# Shaping a minibinder against ribosomal protein bL17m

The starting design is an 80-residue helical minibinder that rests its second and fourth helices on bL17m, a large ribosomal subunit protein from leotiomyceta fungi. All structures and outcomes here come from computation, not from laboratory measurement.

Target: MSSIKHRHLGVKSSHRSALLRNLVTSLIETESIRTTWPRAKEAQRMAEKLITLGKRNNNAARQQAQAILFRPDEFLPKLFGPLRERYANRPGGYTRVLRTEPLDRDKKHRRDEREYNPGQSESAILELVDGPKDMRFALTARALVRQREREESEGAGNGMTEIMAANVRKVTRFREGGEEDLEREVRRLEREGRVRGAGRREEMEERDEEREEGRGYEDMNRNVVERTPQGYDLMRRRR

Starting design: MTEDEKRIQEIVERAIYQLEYGNLDAAIDILLEAFDKGELTEEQYRELFDAAGDNPNARIRLEQLYSIQRELREAEEEAE

Modelled complex:
Amino acid sequence: MSSIKHRHLGVKSSHRSALLRNLVTSLIETESIRTTWPRAKEAQRMAEKLITLGKRNNNAARQQAQAILFRPDEFLPKLFGPLRERYANRPGGYTRVLRTEPLDRDKKHRRDEREYNPGQSESAILELVDGPKDMRFALTARALVRQREREESEGAGNGMTEIMAANVRKVTRFREGGEEDLEREVRRLEREGRVRGAGRREEMEERDEEREEGRGYEDMNRNVVERTPQGYDLMRRRR
Amino acid sequence: MTEDEKRIQEIVERAIYQLEYGNLDAAIDILLEAFDKGELTEEQYRELFDAAGDNPNARIRLEQLYSIQRELREAEEEAE
Repeated sequence: MSSIKHRHLGVKSSHRSALLRNLVTSLIETESIRTTWPRAKEAQRMAEKLITLGKRNNNAARQQAQAILFRPDEFLPKLFGPLRERYANRPGGYTRVLRTEPLDRDKKHRRDEREYNPGQSESAILELVDGPKDMRFALTARALVRQREREESEGAGNGMTEIMAANVRKVTRFREGGEEDLEREVRRLEREGRVRGAGRREEMEERDEEREEGRGYEDMNRNVVERTPQGYDLMRRRR
Repeated sequence: MTEDEKRIQEIVERAIYQLEYGNLDAAIDILLEAFDKGELTEEQYRELFDAAGDNPNARIRLEQLYSIQRELREAEEEAE
């Protein structure tokens, strides 16, 4: 191609770089973005480099991060503050790409699925790991609740698979106090499930009955079951 | 329908109400309650995506939920 084509490629390369910088800036801002799979993978590499720079926290790293981020006065504080602290003990893998399959509301038959070509526009989510709204952490905790209930009812000693164990590691391993946080959440959910499902109405009726009959407050045991691992009920702690 | 399936559908309908009123965080918290009882079906996800419409944040959260649910389902099946 001619020298004009090289200049055209340079302009194309400049637009691609700006696109990726916008994606990474949005990722730092919202911590989850939706885009195409190829763009997600490219932006992931740039975001991983950016967070590595945040962890170095020196003047050279700030200059390089400033060259990546748009609106750096707005987002450098986040990069070198909370994100640096979040990932201090993580050697890498600060992001994750979820491959999404589009749920087409008009999907009807296999031929119709191919005709619609699902996933062609935006089919991946790029997200920062261990954020405050981390969906994997929330769902892993609930899966553990279900697993523990199954083990209690069946008496099985261990049911954790390699995939479940890997998910537990993903949400806890490099998070400061991660296993303790996960266990605390599991215990909270176990208590919430009992209280939300059955105990609130009975608790109110027991209190009224105790007043009328003169039974002491201890008959209502605010700790729902002595055998529960939490040690006290959810309503006292988790309101 | 089992009792748990009825409860999950009720939870989905509550979440749809919140999505239609733009209360995304509330909708997600409600949906997470369903996972104490079981999993959402593809039909229920279609209803949720319909309620979310073109809201990009709502679609991201629902896609996260759907994708991670599949991964965790595989983990539970292998525990057996």

Binder helix 4 runs from a set of target strands onto the target's helices. Its I60 lies against the target's S32, I33, R34 and I125, while its L65, I68 and L72 gather around the target's L139. From helix 2, L32 and F35 also meet L139, and D25 and D36 form salt bridges with the target's K133 and R142.

Mutations always name binder positions, and each trial is compared with the best design so far.

## Helix 4 and its flanks

Q: If Q64N were made, would you expect a stronger or weaker binder?

A: Weaker, by prediction. Q64, in helix 4, hydrogen-bonds to the target's S32 and E127 and packs against L98 and M135. Asparagine, one carbon shorter, keeps only E127 and M135. The binder shifts, gaining a salt bridge from its E71 to the target's K170, but its I60 loses some packing and its R61 loses a hydrogen bond. The amide probably needs glutamine's reach, so Q64 stays.

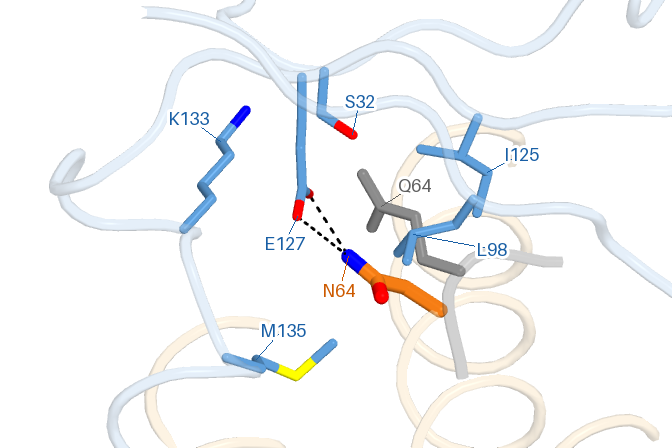
Q64N beside the target's S32, L98, E127 and M135, with the old side chain gray, the new one orange and target residues blue. Only one of the repeated predictions is pictured each time, with dashes for its possible hydrogen bonds; the text follows the consensus of the predictions, so the two can differ.

Q: Can you tell whether A79L damages the interface?

A: No, predicted binding holds. In the binder's tail, A79 only grazes the target's T161, whereas leucine packs against T161, E162 and I163. The added contact brings no clear gain, perhaps because a chain end is mobile, and is not kept.

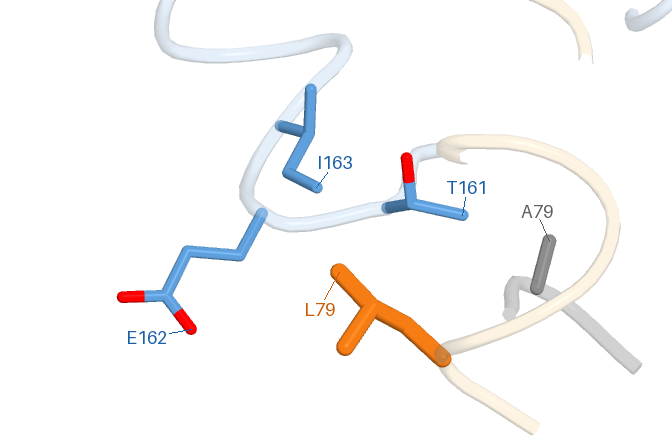
A79L near the target's T161, E162 and I163, with the old binder laid onto the new pose.

Q: Does L32W improve binding, or is it a liability?

A: It is a predicted liability. The binder's L32, in helix 2, packs against the target's A138, L139 and R142 and makes a backbone hydrogen bond to R142. Tryptophan keeps the packing and adds M135, but the hydrogen bond goes and the binder shifts. The ring may be too bulky to sit as closely, so leucine stays.

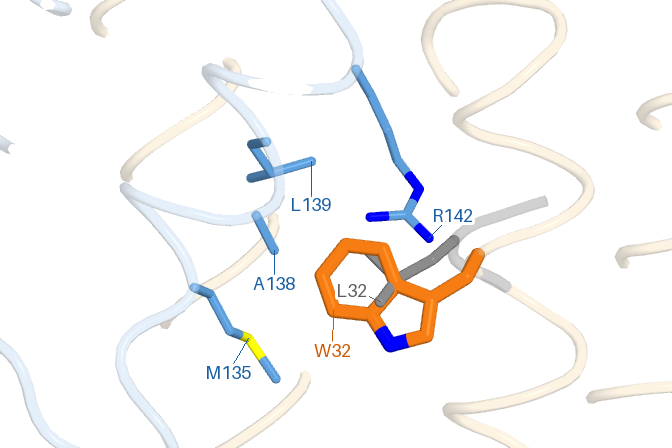
L32W with the target's M135, A138, L139 and R142.

## Position 64 and the target's strands

Q: Would Q64R give a stronger or weaker binder?

A: Much weaker, in the model. Arginine might seem a good partner for the target's acidic E127, but no reliable pose emerges, so its contacts are unknown. It is longer than glutamine and cannot accept hydrogen bonds, which may make it a poor fit between the target's S32 and E127. It is dropped.

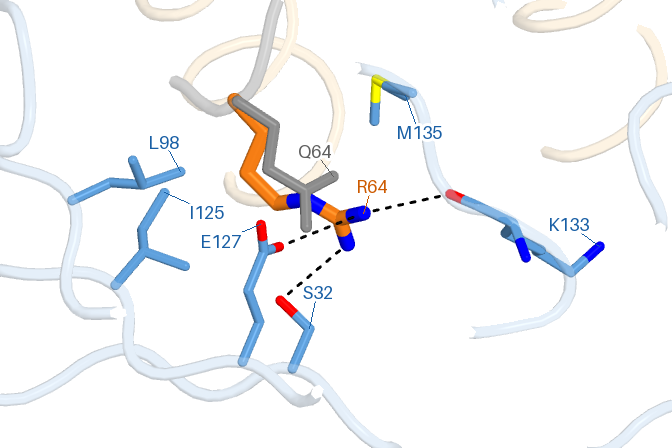
Q64R with the target's S32, L98, E127 and M135.

Q: Does Q64F damage the interface?

A: Yes, predicted binding suffers badly, and the binder cannot be placed with confidence. Phenylalanine is hydrophobic like the target's L98 and M135, but it is bulky and cannot replace glutamine's hydrogen bonds to S32 and E127. It is not kept.

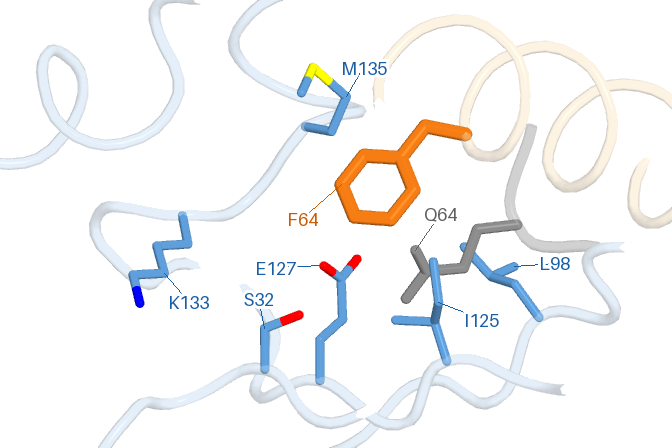
Q64F with the target's S32, L98, E127 and M135.

Q: Is Q64H an improvement or a liability?

A: A large predicted liability, again without a dependable pose. Histidine can both donate and accept hydrogen bonds, so polarity alone seems insufficient. The substitutions together suggest that the site needs glutamine's particular length and slim, flexible shape, and Q64 remains.

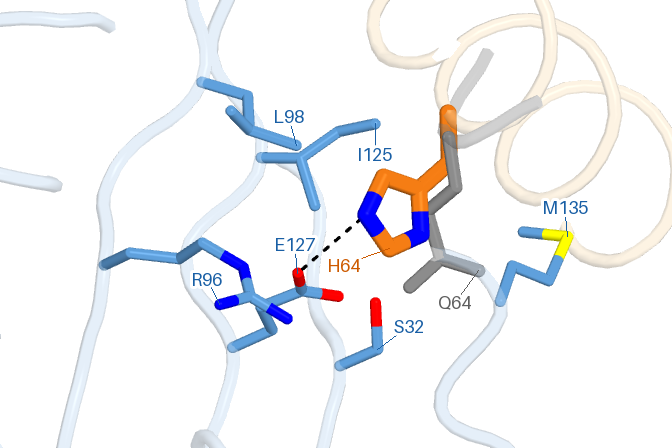
Q64H with the target's S32, R96, L98, E127 and M135.

## Along helix 4

Q: With E74D, would you call the binder stronger or weaker?

A: Neither; the prediction is comparable to before. Neither acid makes a lasting target contact from this helix 4 position. The binder moves somewhat, but shortening the side chain has little to disrupt, and E74 stays.

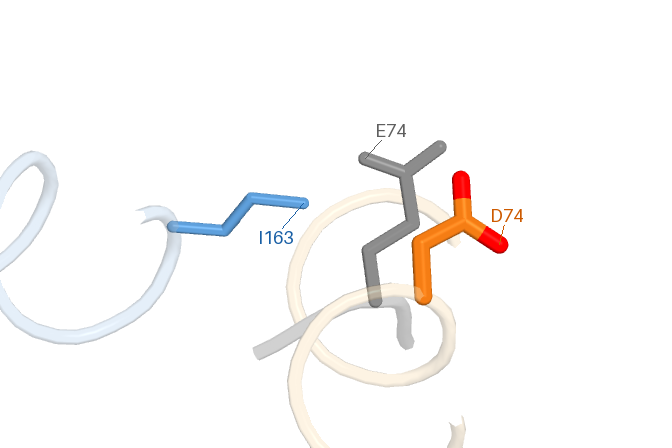
E74D with the target's I163.

Q: Can you tell whether R61L harms the interface?

A: Yes, binding is expected to suffer greatly. The binder's R61 hydrogen-bonds to the backbone of K133, in a target loop. Leucine's side chain cannot do this, and the variant has no trustworthy pose. That bond may be an anchor, so arginine stays.

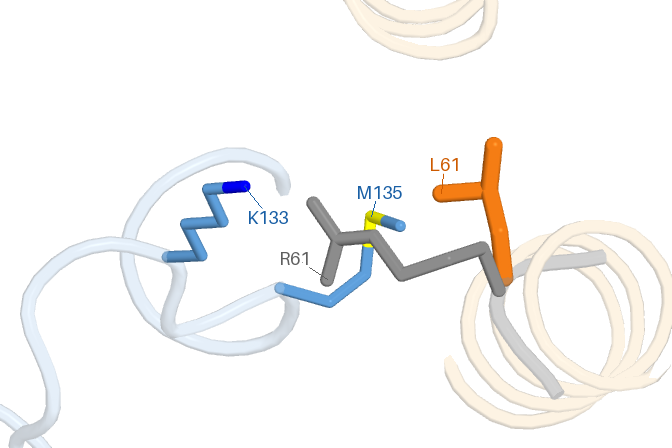
R61L near the target's K133 and M135, with the variant laid onto the earlier design's pose.

Q: Does Y66R improve binding, or is it a liability?

A: It improves predicted binding. The binder's Y66 only packs against L103 in a target loop. Arginine keeps that contact and adds hydrogen bonds to the backbone of E101 and P102, plausibly because its long, flexible side chain can reach exposed carbonyls. The binder shifts, and its L32 loses the target's A138 while its E63 loses a salt bridge to R34. Even so, Y66R becomes the best design so far.

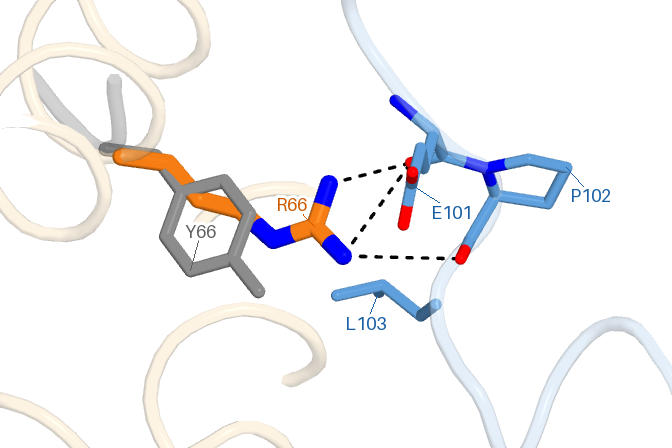
Y66R with the target's E101, P102 and L103.

## The acidic side of helix 2

Q: If D29E were made, would the binder be stronger or weaker?

A: Neither, by prediction. The binder's D29 just brushes the target's R142, while the longer glutamate forms a salt bridge with R188. The binder's F35 and L72 also gain packing. These contacts yield no clear benefit, possibly because water competes for charge pairs at the rim, and D29 stays.

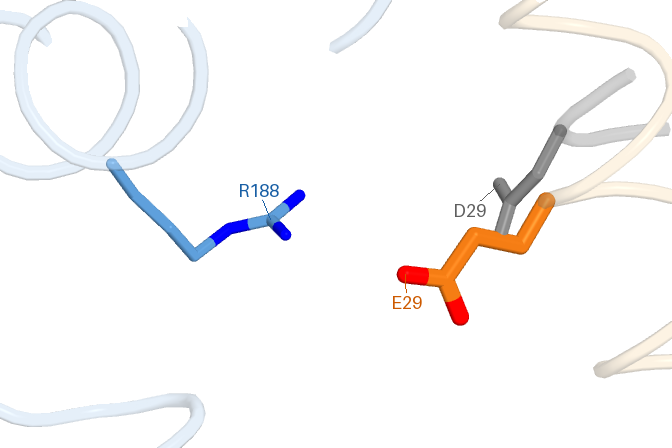
D29E with the target's R188.

Q: Does E33S damage the interface?

A: No, binding is expected to hold. The binder's E33 lies at the fringe of the target's R142 and R196, and serine only skims R142. The binder's L32 regains A138. The charge appears dispensable, but removing it offers no clear gain, so E33 stays.

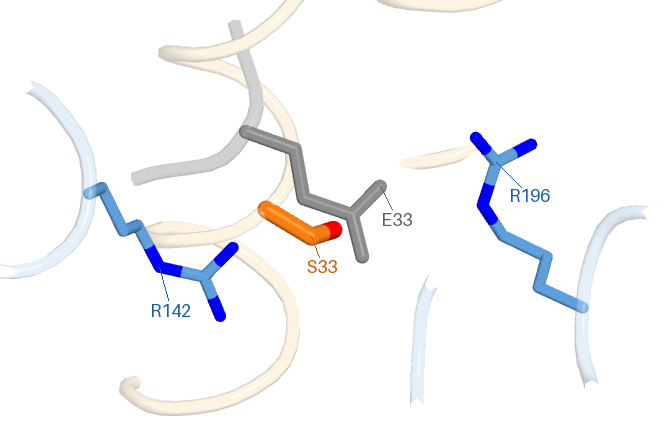
E33S with the target's R142 and R196.

## Around the target's T100

Q: Does E63S improve binding, or is it a liability?

A: It is a liability in the model. In the best design so far, helix 4's E63 packs against the target's T100 and I125. Serine makes only glancing contact with L98 through E101, and the binder adopts a different pose. The salt bridge to R34 is already absent, so lost packing by glutamate's carbon chain is a plausible cause. E63 stays.

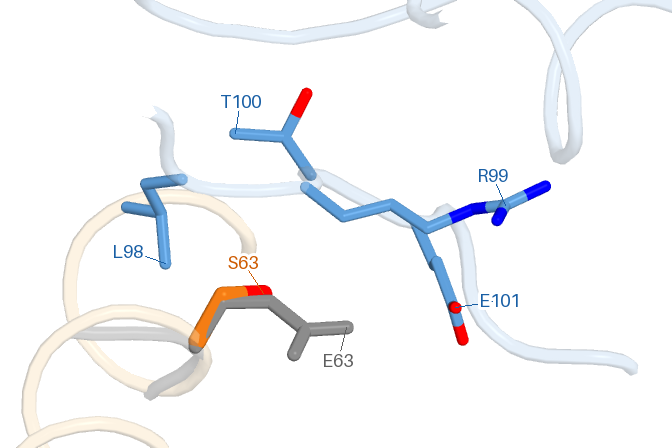
E63S near the target's L98, R99, T100 and E101, with the old binder laid onto the new pose.

Q: Would you expect S67V to make a stronger or weaker binder?

A: Stronger, by prediction. The binder's S67, in helix 4, hardly reaches the target's L98 and R99, whereas valine packs against T100. As the binder shifts, its F35 gains contact with the target's R142, and its L72 with L139 and M164. A small hydrophobic branch probably fills spare room and helps seat the helix. The best design so far is now Y66R+S67V.

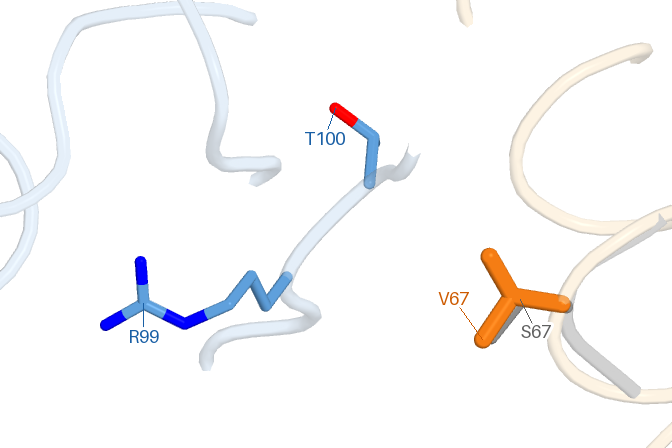
S67V near the target's R99 and T100, with the old binder laid onto the new pose.

## Helix 1, the hydrophobic patch and the tail

Q: Can you tell whether Q18E damages the interface?

A: No, modelled binding holds. In helix 1, neither glutamine nor glutamate touches the target consistently. The binder shifts and its E80 loses a salt bridge to the target's R150, with little apparent cost. Q18 stays.

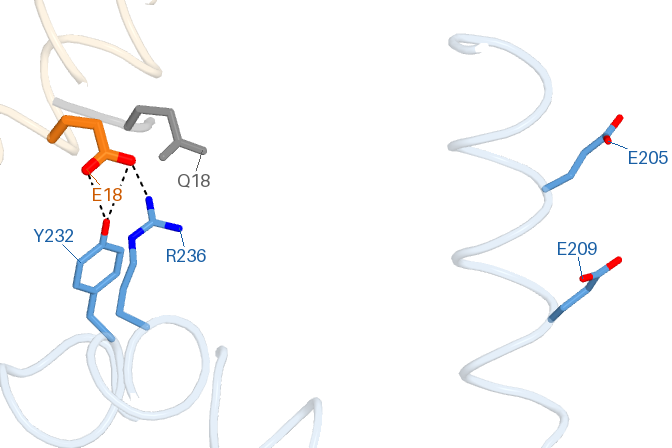
Q18E with the target's E205, E209, Y232 and R236.

Q: Is L65F an improvement or a liability?

A: A predicted improvement. In helix 4, both leucine and phenylalanine pack against the target's M135 and L139, so the contact partners do not explain the gain. The broader ring may cover this hydrophobic patch more fully. The binder shifts and its E80 loses the salt bridge to R150, yet L65F joins the best design so far.

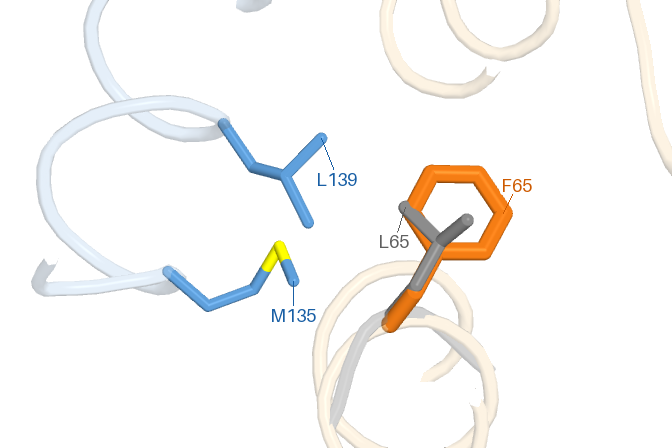
L65F with the target's M135 and L139.

Q: If E80D were made, would the binder be stronger or weaker?

A: Neither; predicted binding is much as before. At the binder's tip, E80 now only grazes the target's N158, and aspartate makes no persistent contact. There seems little to lose here, and E80 stays.

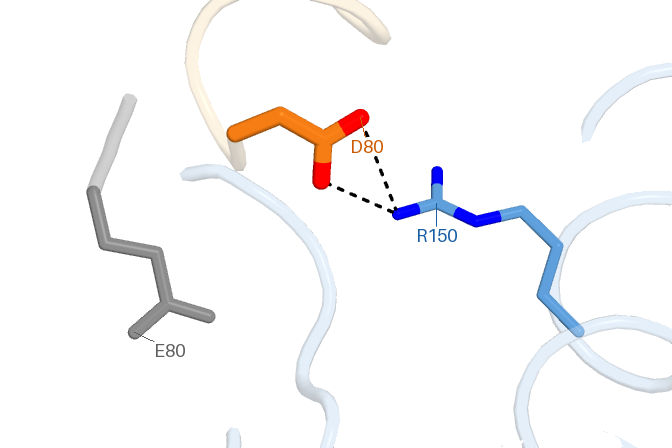
E80D with the target's R150, with the old binder laid onto the new pose.

## What this target wants

The best design overall is L65F+Y66R+S67V. It is predicted to bind far better than the starting design, with a confidently modelled interface.

Final design: MTEDEKRIQEIVERAIYQLEYGNLDAAIDILLEAFDKGELTEEQYRELFDAAGDNPNARIRLEQFRVIQRELREAEEEAE

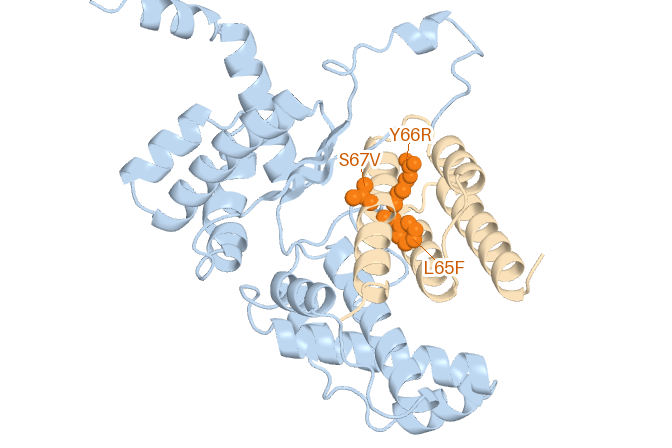
The whole final complex, with the target pale blue, the binder pale orange and the side chains that differ from the start as orange spheres.

The predictions favor hydrophobic cover for the target's M135 and L139, supplied by the binder's L32, F35, F65, I68 and L72. Size matters by position, with an aromatic ring preferred at 65 but leucine preferred to tryptophan at 32. Beside the target's T100, they favor a compact valine at 67 and the long glutamate at 63, which pairs with R34 again in the final model.

They also favor precisely placed polar groups. The binder's Q64 hydrogen-bonds to the target's E127, while its R61 and R66 reach the backbones of K133 and E101. The models argue against shortening or enlarging Q64, making R61 hydrophobic or trimming E63 to serine. The mutations tried at peripheral positions 18, 29, 33, 74, 79 and 80 leave predicted binding about the same, even when they add contacts.